The target is a bacterial BMC domain-containing protein.

Target sequence: MAAERSIGLIETRGIVALTAGIEAMVKTADVQCTAVQRVSSGFYAAAVEGSVASVRQALESGTQAVRQYGELRSAQMYPRPHDVSLGVLDNGTRETLAGGSRDRASGTRKGS

Starting minibinder: DEELSEEELEDMLFELLQEVVKPKSKGDKEEVEEAMRKISKIFEDNEENEEIVIALRAIIRIFPRRQ

In silico complex, binder last:
Amino acid sequence: MAAERSIGLIETRGIVALTAGIEAMVKTADVQCTAVQRVSSGFYAAAVEGSVASVRQALESGTQAVRQYGELRSAQMYPRPHDVSLGVLDNGTRETLAGGSRDRASGTRKGS
Amino acid sequence: DEELSEEELEDMLFELLQEVVKPKSKGDKEEVEEAMRKISKIFEDNEENEEIVIALRAIIRIFPRRQ
């Protein structure tokens, strides 16, 4: 389990919300929580690692759980959407992207 | 039996969560046993506090053990 590892990060207001988020993430997807940190007074963050697909699933489930118990401050995925192209087959766009991209080929919504 | 400040409770939960998610300790019986003992104590002292119970329940479910 070494090659490409995506990192998912959630930040919450309140420790209870963070805990619920982590539970949901590790229960619904094949990810491992690798860090839990206090960001500031009352705010907490957790990082999970796994494949792109696993992290994406985890973030979806985790953010939903967080909202039940507190406030979700942010949820981000750090790395290349390696296997995500399956649902976004940009037939001609990929070809254009290889040479010199346009705006429509970049900046999907994954930014943050 | 005695009152924990909200700050102290938050610190305890944060530390438990960090302990539970440690990759090296995951599955370690000694770590699991110690964590469960801490959880039991907090439960006894706060069984009527819904937020604490919710957090403790979630922490227990993060542990990949029995069940």

However plausible they seem, all structures and binding effects described here were computed, not measured.

## Design 1: E19A and K24R

Neither E19, in the binder's first helix, nor K24, in the following loop, had a steady contact with the target. Changing them to alanine and arginine left predicted binding about the same. The new residues also stayed out of the interface, and the starting sequence remained the template, the best design so far on which further changes were made.

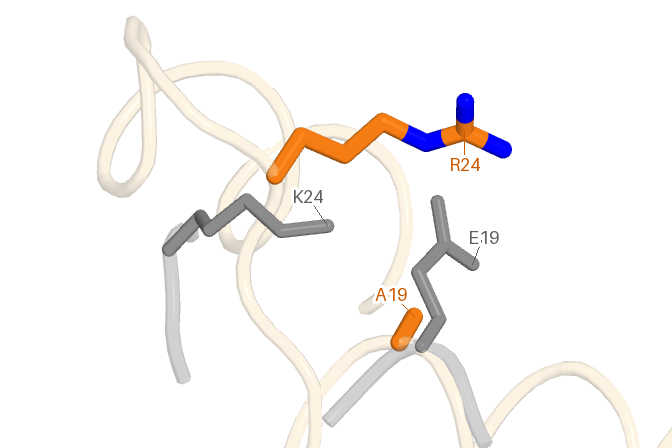
E19A and K24R, with the old binder overlaid on the new pose; old side chains are gray, new ones orange, and target residues, here too distant to draw, blue. Each close-up shows one of several predicted models, with close polar atoms joined by dashes; a bond that most other predictions lack is treated as absent in the text.

## Design 2: Q18W and I62P

Binder Q18, in helix 1, lay against target V36 and hydrogen-bonded to its backbone, while I62, in helix 3, rested on target I22 and E23. Introducing tryptophan and proline was predicted to diminish binding. The binder could no longer be placed reliably. Proline may have distorted helix 3, or tryptophan may have been too bulky.

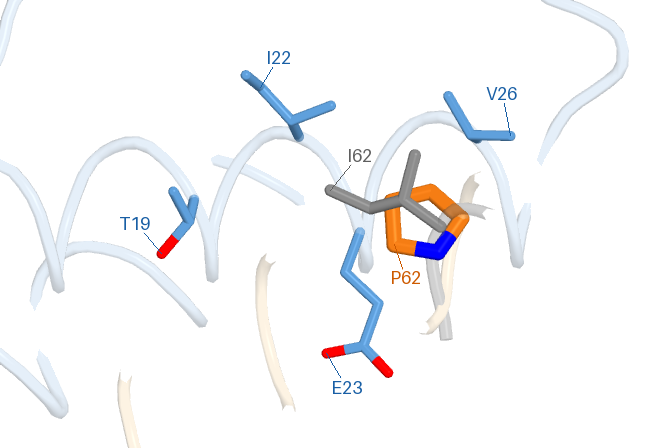
I62P beside target T19, I22, E23 and V26.

## Design 3: R61L

Leucine replaced R61, which reached from helix 3 to target E23 and K27. Predicted binding hardly moved, so the template stood. L61 still touched E23 but not K27, suggesting that arginine's charge and reach added little in this setting.

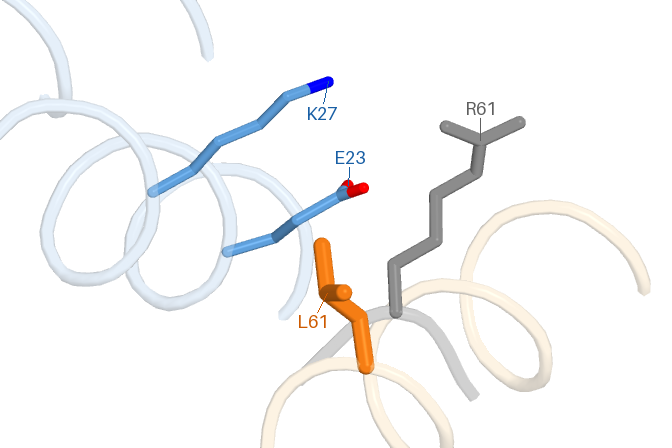
R61L with target E23 and K27.

## Design 4: K24R and R66N

The loop change K24R was paired with R66N at the end of helix 3, where neither original residue steadily touched the target. The pair was predicted to boost binding and entered the template. N66 settled against target C33 and hydrogen-bonded to its backbone, while binder R65 gained contacts with target V26 and K27. A short amide suits an exposed strand backbone and may have anchored the helix end, although R66N was never tried alone.

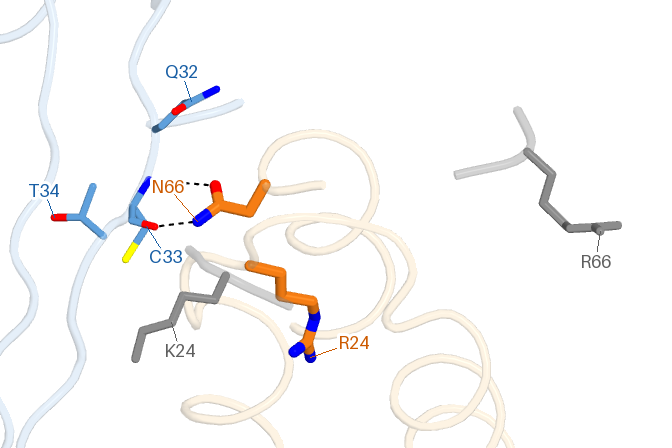
R66N and K24R with target Q32, C33 and T34, the old binder overlaid on the new pose.

## Design 5: E10A

Binder E10, in helix 1, leaned on target I15 and hydrogen-bonded to Y44. Trimming it to alanine made little difference to predicted binding and was not kept. A10 only grazed those residues, so the glutamate's hydrogen bond appeared dispensable.

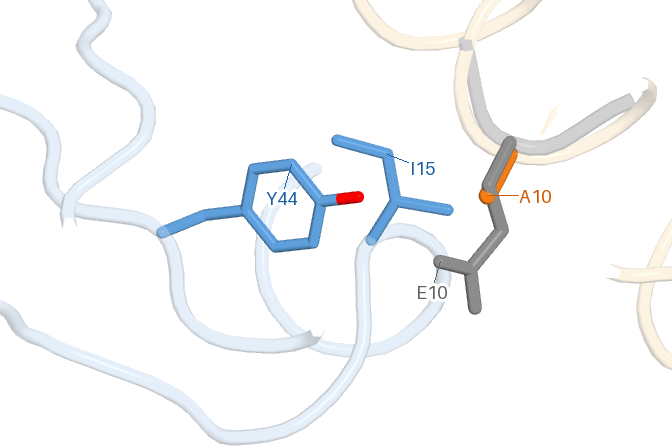
E10A near target I15 and Y44.

## Design 6: L13R and A55S

L13, in helix 1, and A55, in helix 3, covered target I15 and V16, respectively. Arginine and serine in their places were predicted to diminish binding sharply, and no dependable binding pose emerged. Both changes brought polar groups to a hydrophobic patch, where shedding their water was probably costly, but their effects could not be separated.

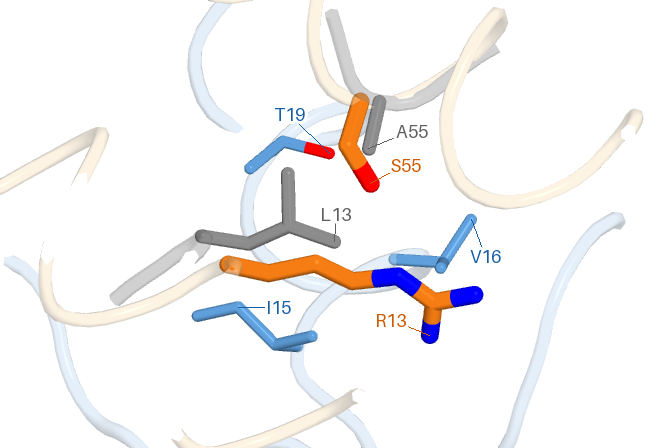
L13R and A55S with target I15, V16 and T19, the variant overlaid on the earlier pose.

## Design 7: A58S and R65V

Along helix 3, A58 sat against target T19 and E23, and R65 lay across target V26 and K27. Changing them to serine and valine gave a predicted boost in binding, and both were carried forward. S58 kept alanine's contacts and added a hydrogen bond to E23, while V65 held on to V26 and let go of K27. The hydroxyl's polar partner, the hydrophobic match between valines and the removal of a positive charge near K27 could each have helped.

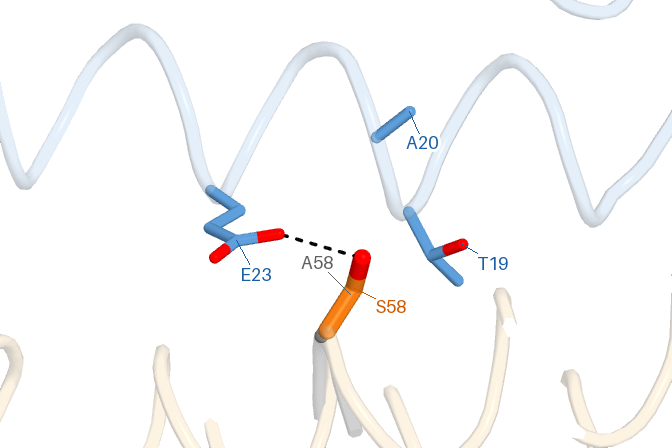
A58S facing target T19, A20 and E23.

## Design 8: L13F and Q67N

Phenylalanine replaced L13, which rested on target I15, and asparagine replaced the terminal Q67, which only brushed target Q32. Predicted binding was greatly diminished, and the binder's placement became uncertain. Crowding by the aromatic ring near I15 seemed a likelier cause than shortening a terminal side chain, though neither was tested separately.

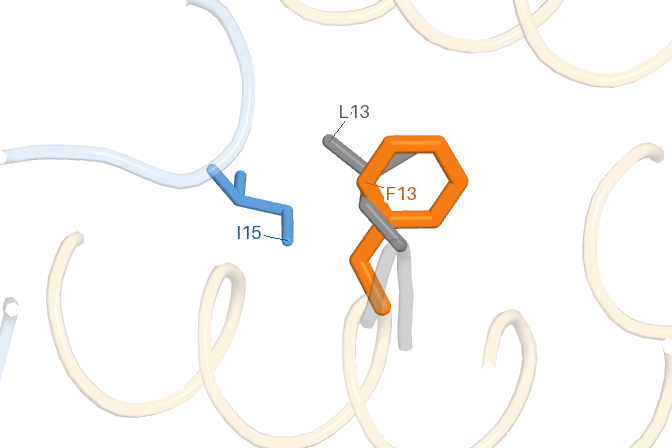
L13F next to target I15.

## Design 9: E10Q and Q18K

In the template, E10 touched target I15 and hydrogen-bonded to Y44, and Q18 hydrogen-bonded to the backbone of target V36. With glutamine and lysine at these positions, predicted binding was essentially unchanged, and the template stayed. Q10 bonded to the I15 backbone instead, K18 lay against V36, and binder E7 gained a salt bridge to target R38. The new interactions may simply have offset those lost.

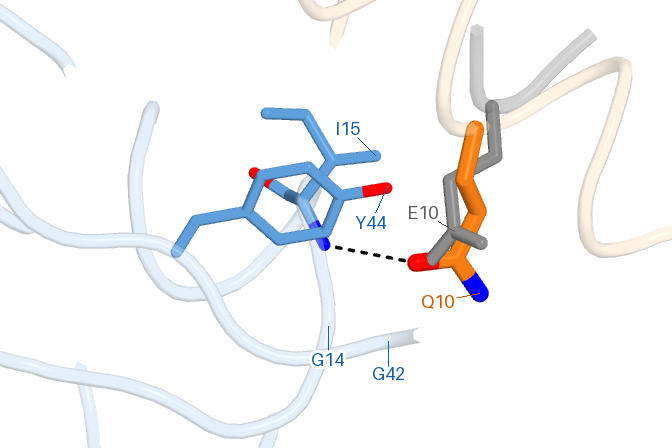
E10Q among target G14, I15, G42 and Y44.

## Design 10: L17F

Binder L17, in helix 1, nestled among target L18, T19, I22 and V36, where a helix meets a strand. Phenylalanine here was enough to diminish predicted binding severely, leaving no trustworthy pose. Since both side chains are hydrophobic, the likely problem was a ring too large and rigid for the space.

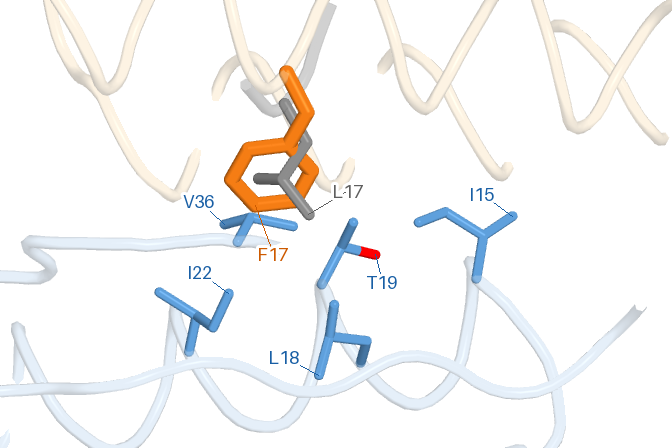
L17F with target I15, L18, T19, I22 and V36.

## Design 11: L17Y and Q18K

Tyrosine took the place of L17 in the same hollow, and lysine replaced Q18, the partner of the target's V36 backbone. This design was also predicted to diminish binding greatly, and its position on the target was unresolved. The result fitted the idea that position 17 had no room for an aromatic ring, although a contribution from Q18K could not be excluded.

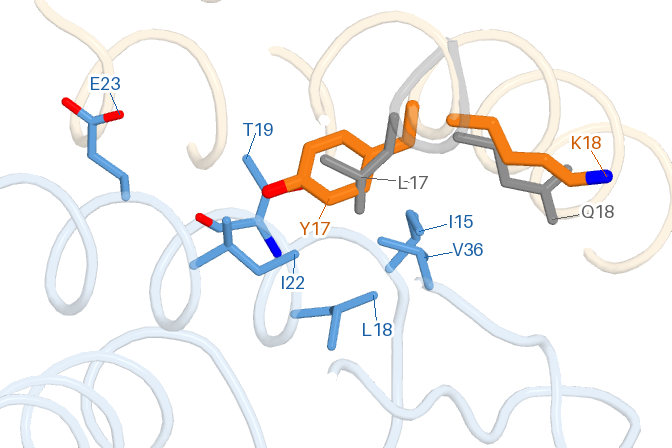
L17Y and Q18K with target I15, L18, T19, I22, E23 and V36.

## Design 12: Q18I and E51T

Q18, hydrogen-bonded to the target's V36 backbone, became isoleucine, and E51, which skimmed target V16 from helix 3, became threonine. Together they diminished predicted binding by a wide margin. I18 made only a glancing contact with target N91, and T51 still skimmed V16. Binder I62 gained target T19, but S58 lost its packing against target E23, R61 its salt bridge to E23, and V65 its contact with target V26. The binder had apparently shifted, perhaps because a β-branched side chain fitted poorly at position 18, though E51T may have contributed.

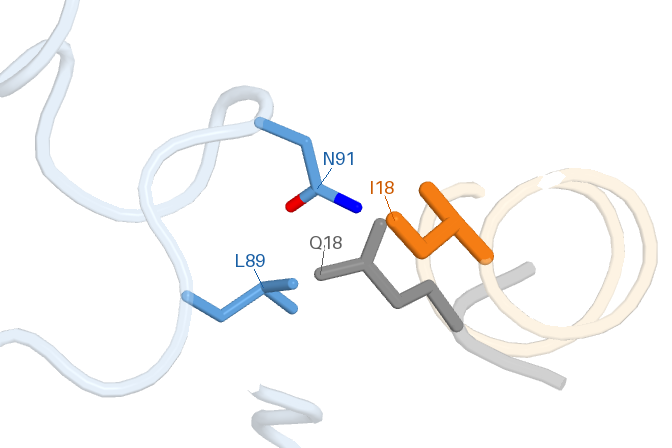
Q18I with target L89 and N91, the old binder overlaid on the new pose.

## Design 13: E10W and F14H

Binder F14 spread across target I15, V36, Q37, R38 and Y44, one helical turn from E10, which met I15 and Y44. Tryptophan at 10 with histidine at 14 was predicted to diminish binding. W10 took over the phenylalanine's patch, leaving H14 scarcely touching V36. Binder L9 and V21 picked up contacts, but D11 lost its salt bridge to target R38, and L17 withdrew from target L18 and I22. Covering the patch from a turn earlier probably pulled helix 1 out of register.

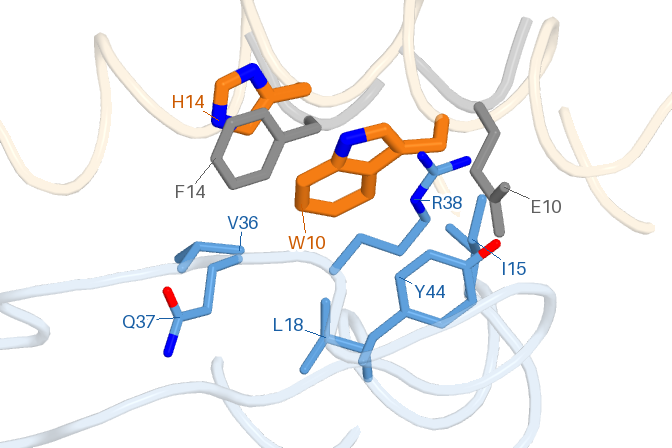
E10W and F14H with target I15, L18, V36, Q37, R38 and Y44, the old binder overlaid on the new pose.

## Design 14: I39L

I39, in the binder's second helix, had no lasting contact with the target. Leucine there was predicted to boost binding and joined the template. L39 also stayed clear of the target, while binder V21 gained target A35 and binder L17 lost target L18. These contacts did not explain the gain, which might have come from better packing within the binder.

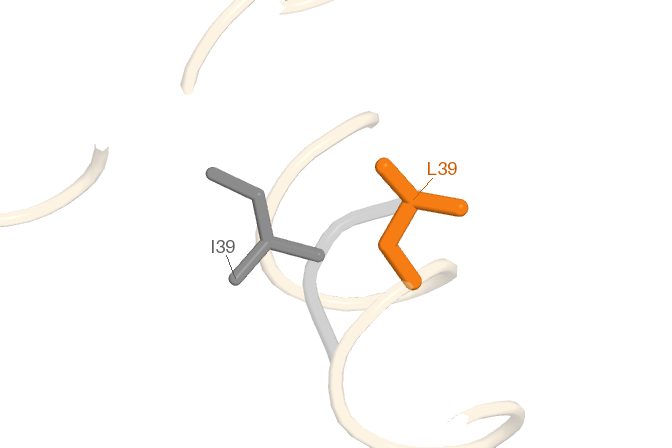
I39L, with no target residue near enough to draw.

## Design 15: P23M

Methionine replaced P23, a loop residue just after helix 1 with no regular target partner. Binding was predicted to diminish steeply. M23 found no partner either, but the interface rearranged. Binder L17 gained target L18 and T19, V21 traded target V36 for T34, V65 left target V26, and N66 lost a backbone hydrogen bond to target Q32. Proline's rigidity may have helped keep the binder's helices aligned.

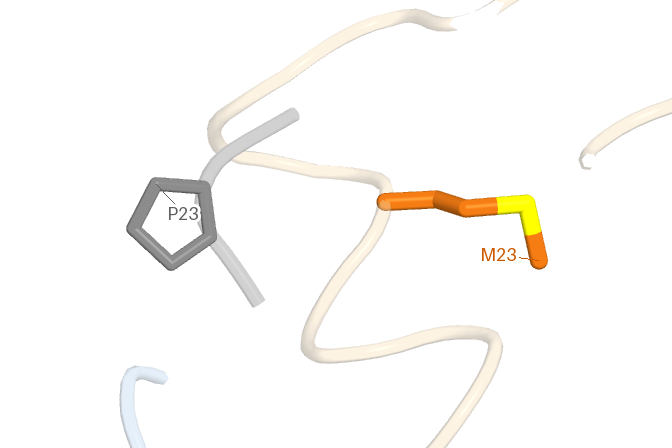
P23M, with the old binder overlaid on the new pose and no target residue within drawing range.

## Design 16: I52L

Binder I52 lay in helix 3 without consistently reaching the target. A predicted boost in binding followed its change to leucine, which was retained. L52 lightly touched target I15 and V16, and binder L17, V21 and I54 gained contacts with target L18, T34 and V16, respectively. Leucine's different branching and greater helical preference may have seated the binder more snugly.

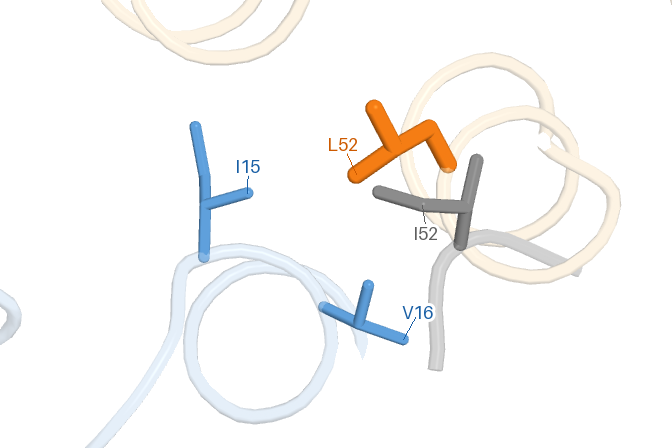
I52L near target I15 and V16.

## Design 17: D1S and Q18K

Serine replaced the N-terminal D1, which had no stable target contact, and lysine replaced Q18, which by now lay against target V36 without its hydrogen bond. The combination was predicted to boost binding and became the template. S1 remained free and K18 stayed against V36, while binder L17 lost target L18 and V21 lost target T34 and A35. The contacts offered no clear explanation, and since Q18K had brought no gain alongside E10Q and was never tried alone, neither change could take the credit.

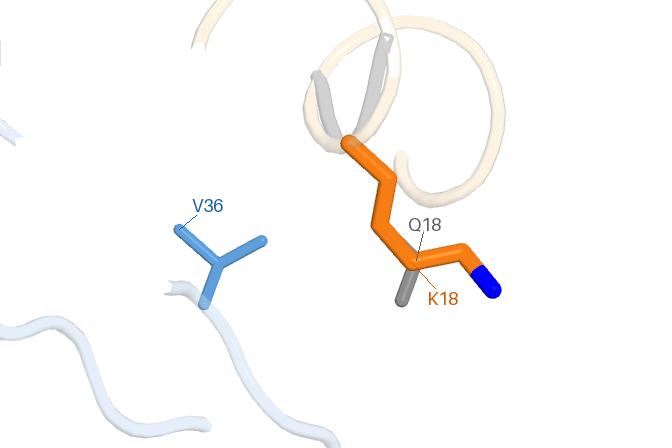
Q18K beside target V36.

## The final design

Design 17 was the best overall, carrying D1S, Q18K, K24R, I39L, I52L, A58S, R65V and R66N. Together these changes were predicted to boost binding greatly over the start, and the interface was modelled with confidence.

Final sequence: SEELSEEELEDMLFELLKEVVKPRSKGDKEEVEEAMRKLSKIFEDNEENEELVIALRSIIRIFPVNQ

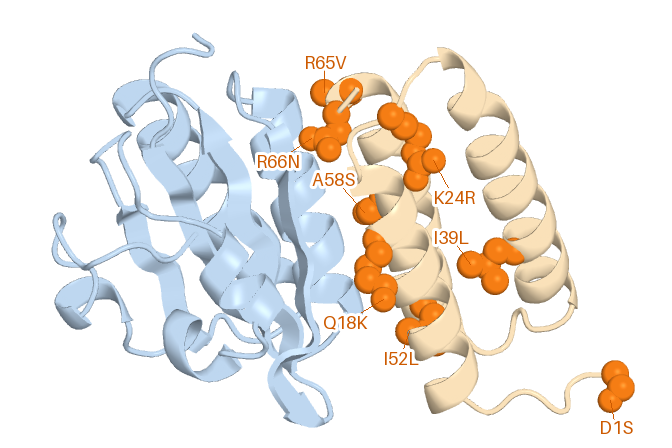
The whole final complex, with the target pale blue, the binder pale orange and side chains that differ from the start as orange spheres.

## What this target wants

The predictions favored a largely hydrophobic face built from binder helices 1 and 3. On helix 1, that meant leucine at 13 against target I15, phenylalanine at 14 across target V36 to R38 and Y44, leucine at 17 between target I22 and V36, and valine at 21 on target C33 and V36. Alongside them, binder D11 paired with target R38, position 18 accepted flexible glutamine or lysine, and position 10 tolerated alanine or glutamine.

On helix 3, the favored models placed I54, A55, I59 and I62 along the target helix bearing V16, T19 and I22. They also had a small hydrogen-bond donor at 58 for target E23, a compact hydrophobic residue at 65 for target V26, and a short amide at 66 for the target's C33 backbone. Outside the main contacts, leucine was preferred to isoleucine at 39 and 52, and proline to methionine at 23.

The predictions argued against aromatic rings at binder position 17. Less certainly, because the changes came in pairs, they also disfavored arginine or phenylalanine at 13, tryptophan or isoleucine at 18, serine at 55, proline at 62, and moving the large hydrophobic ring from 14 to 10.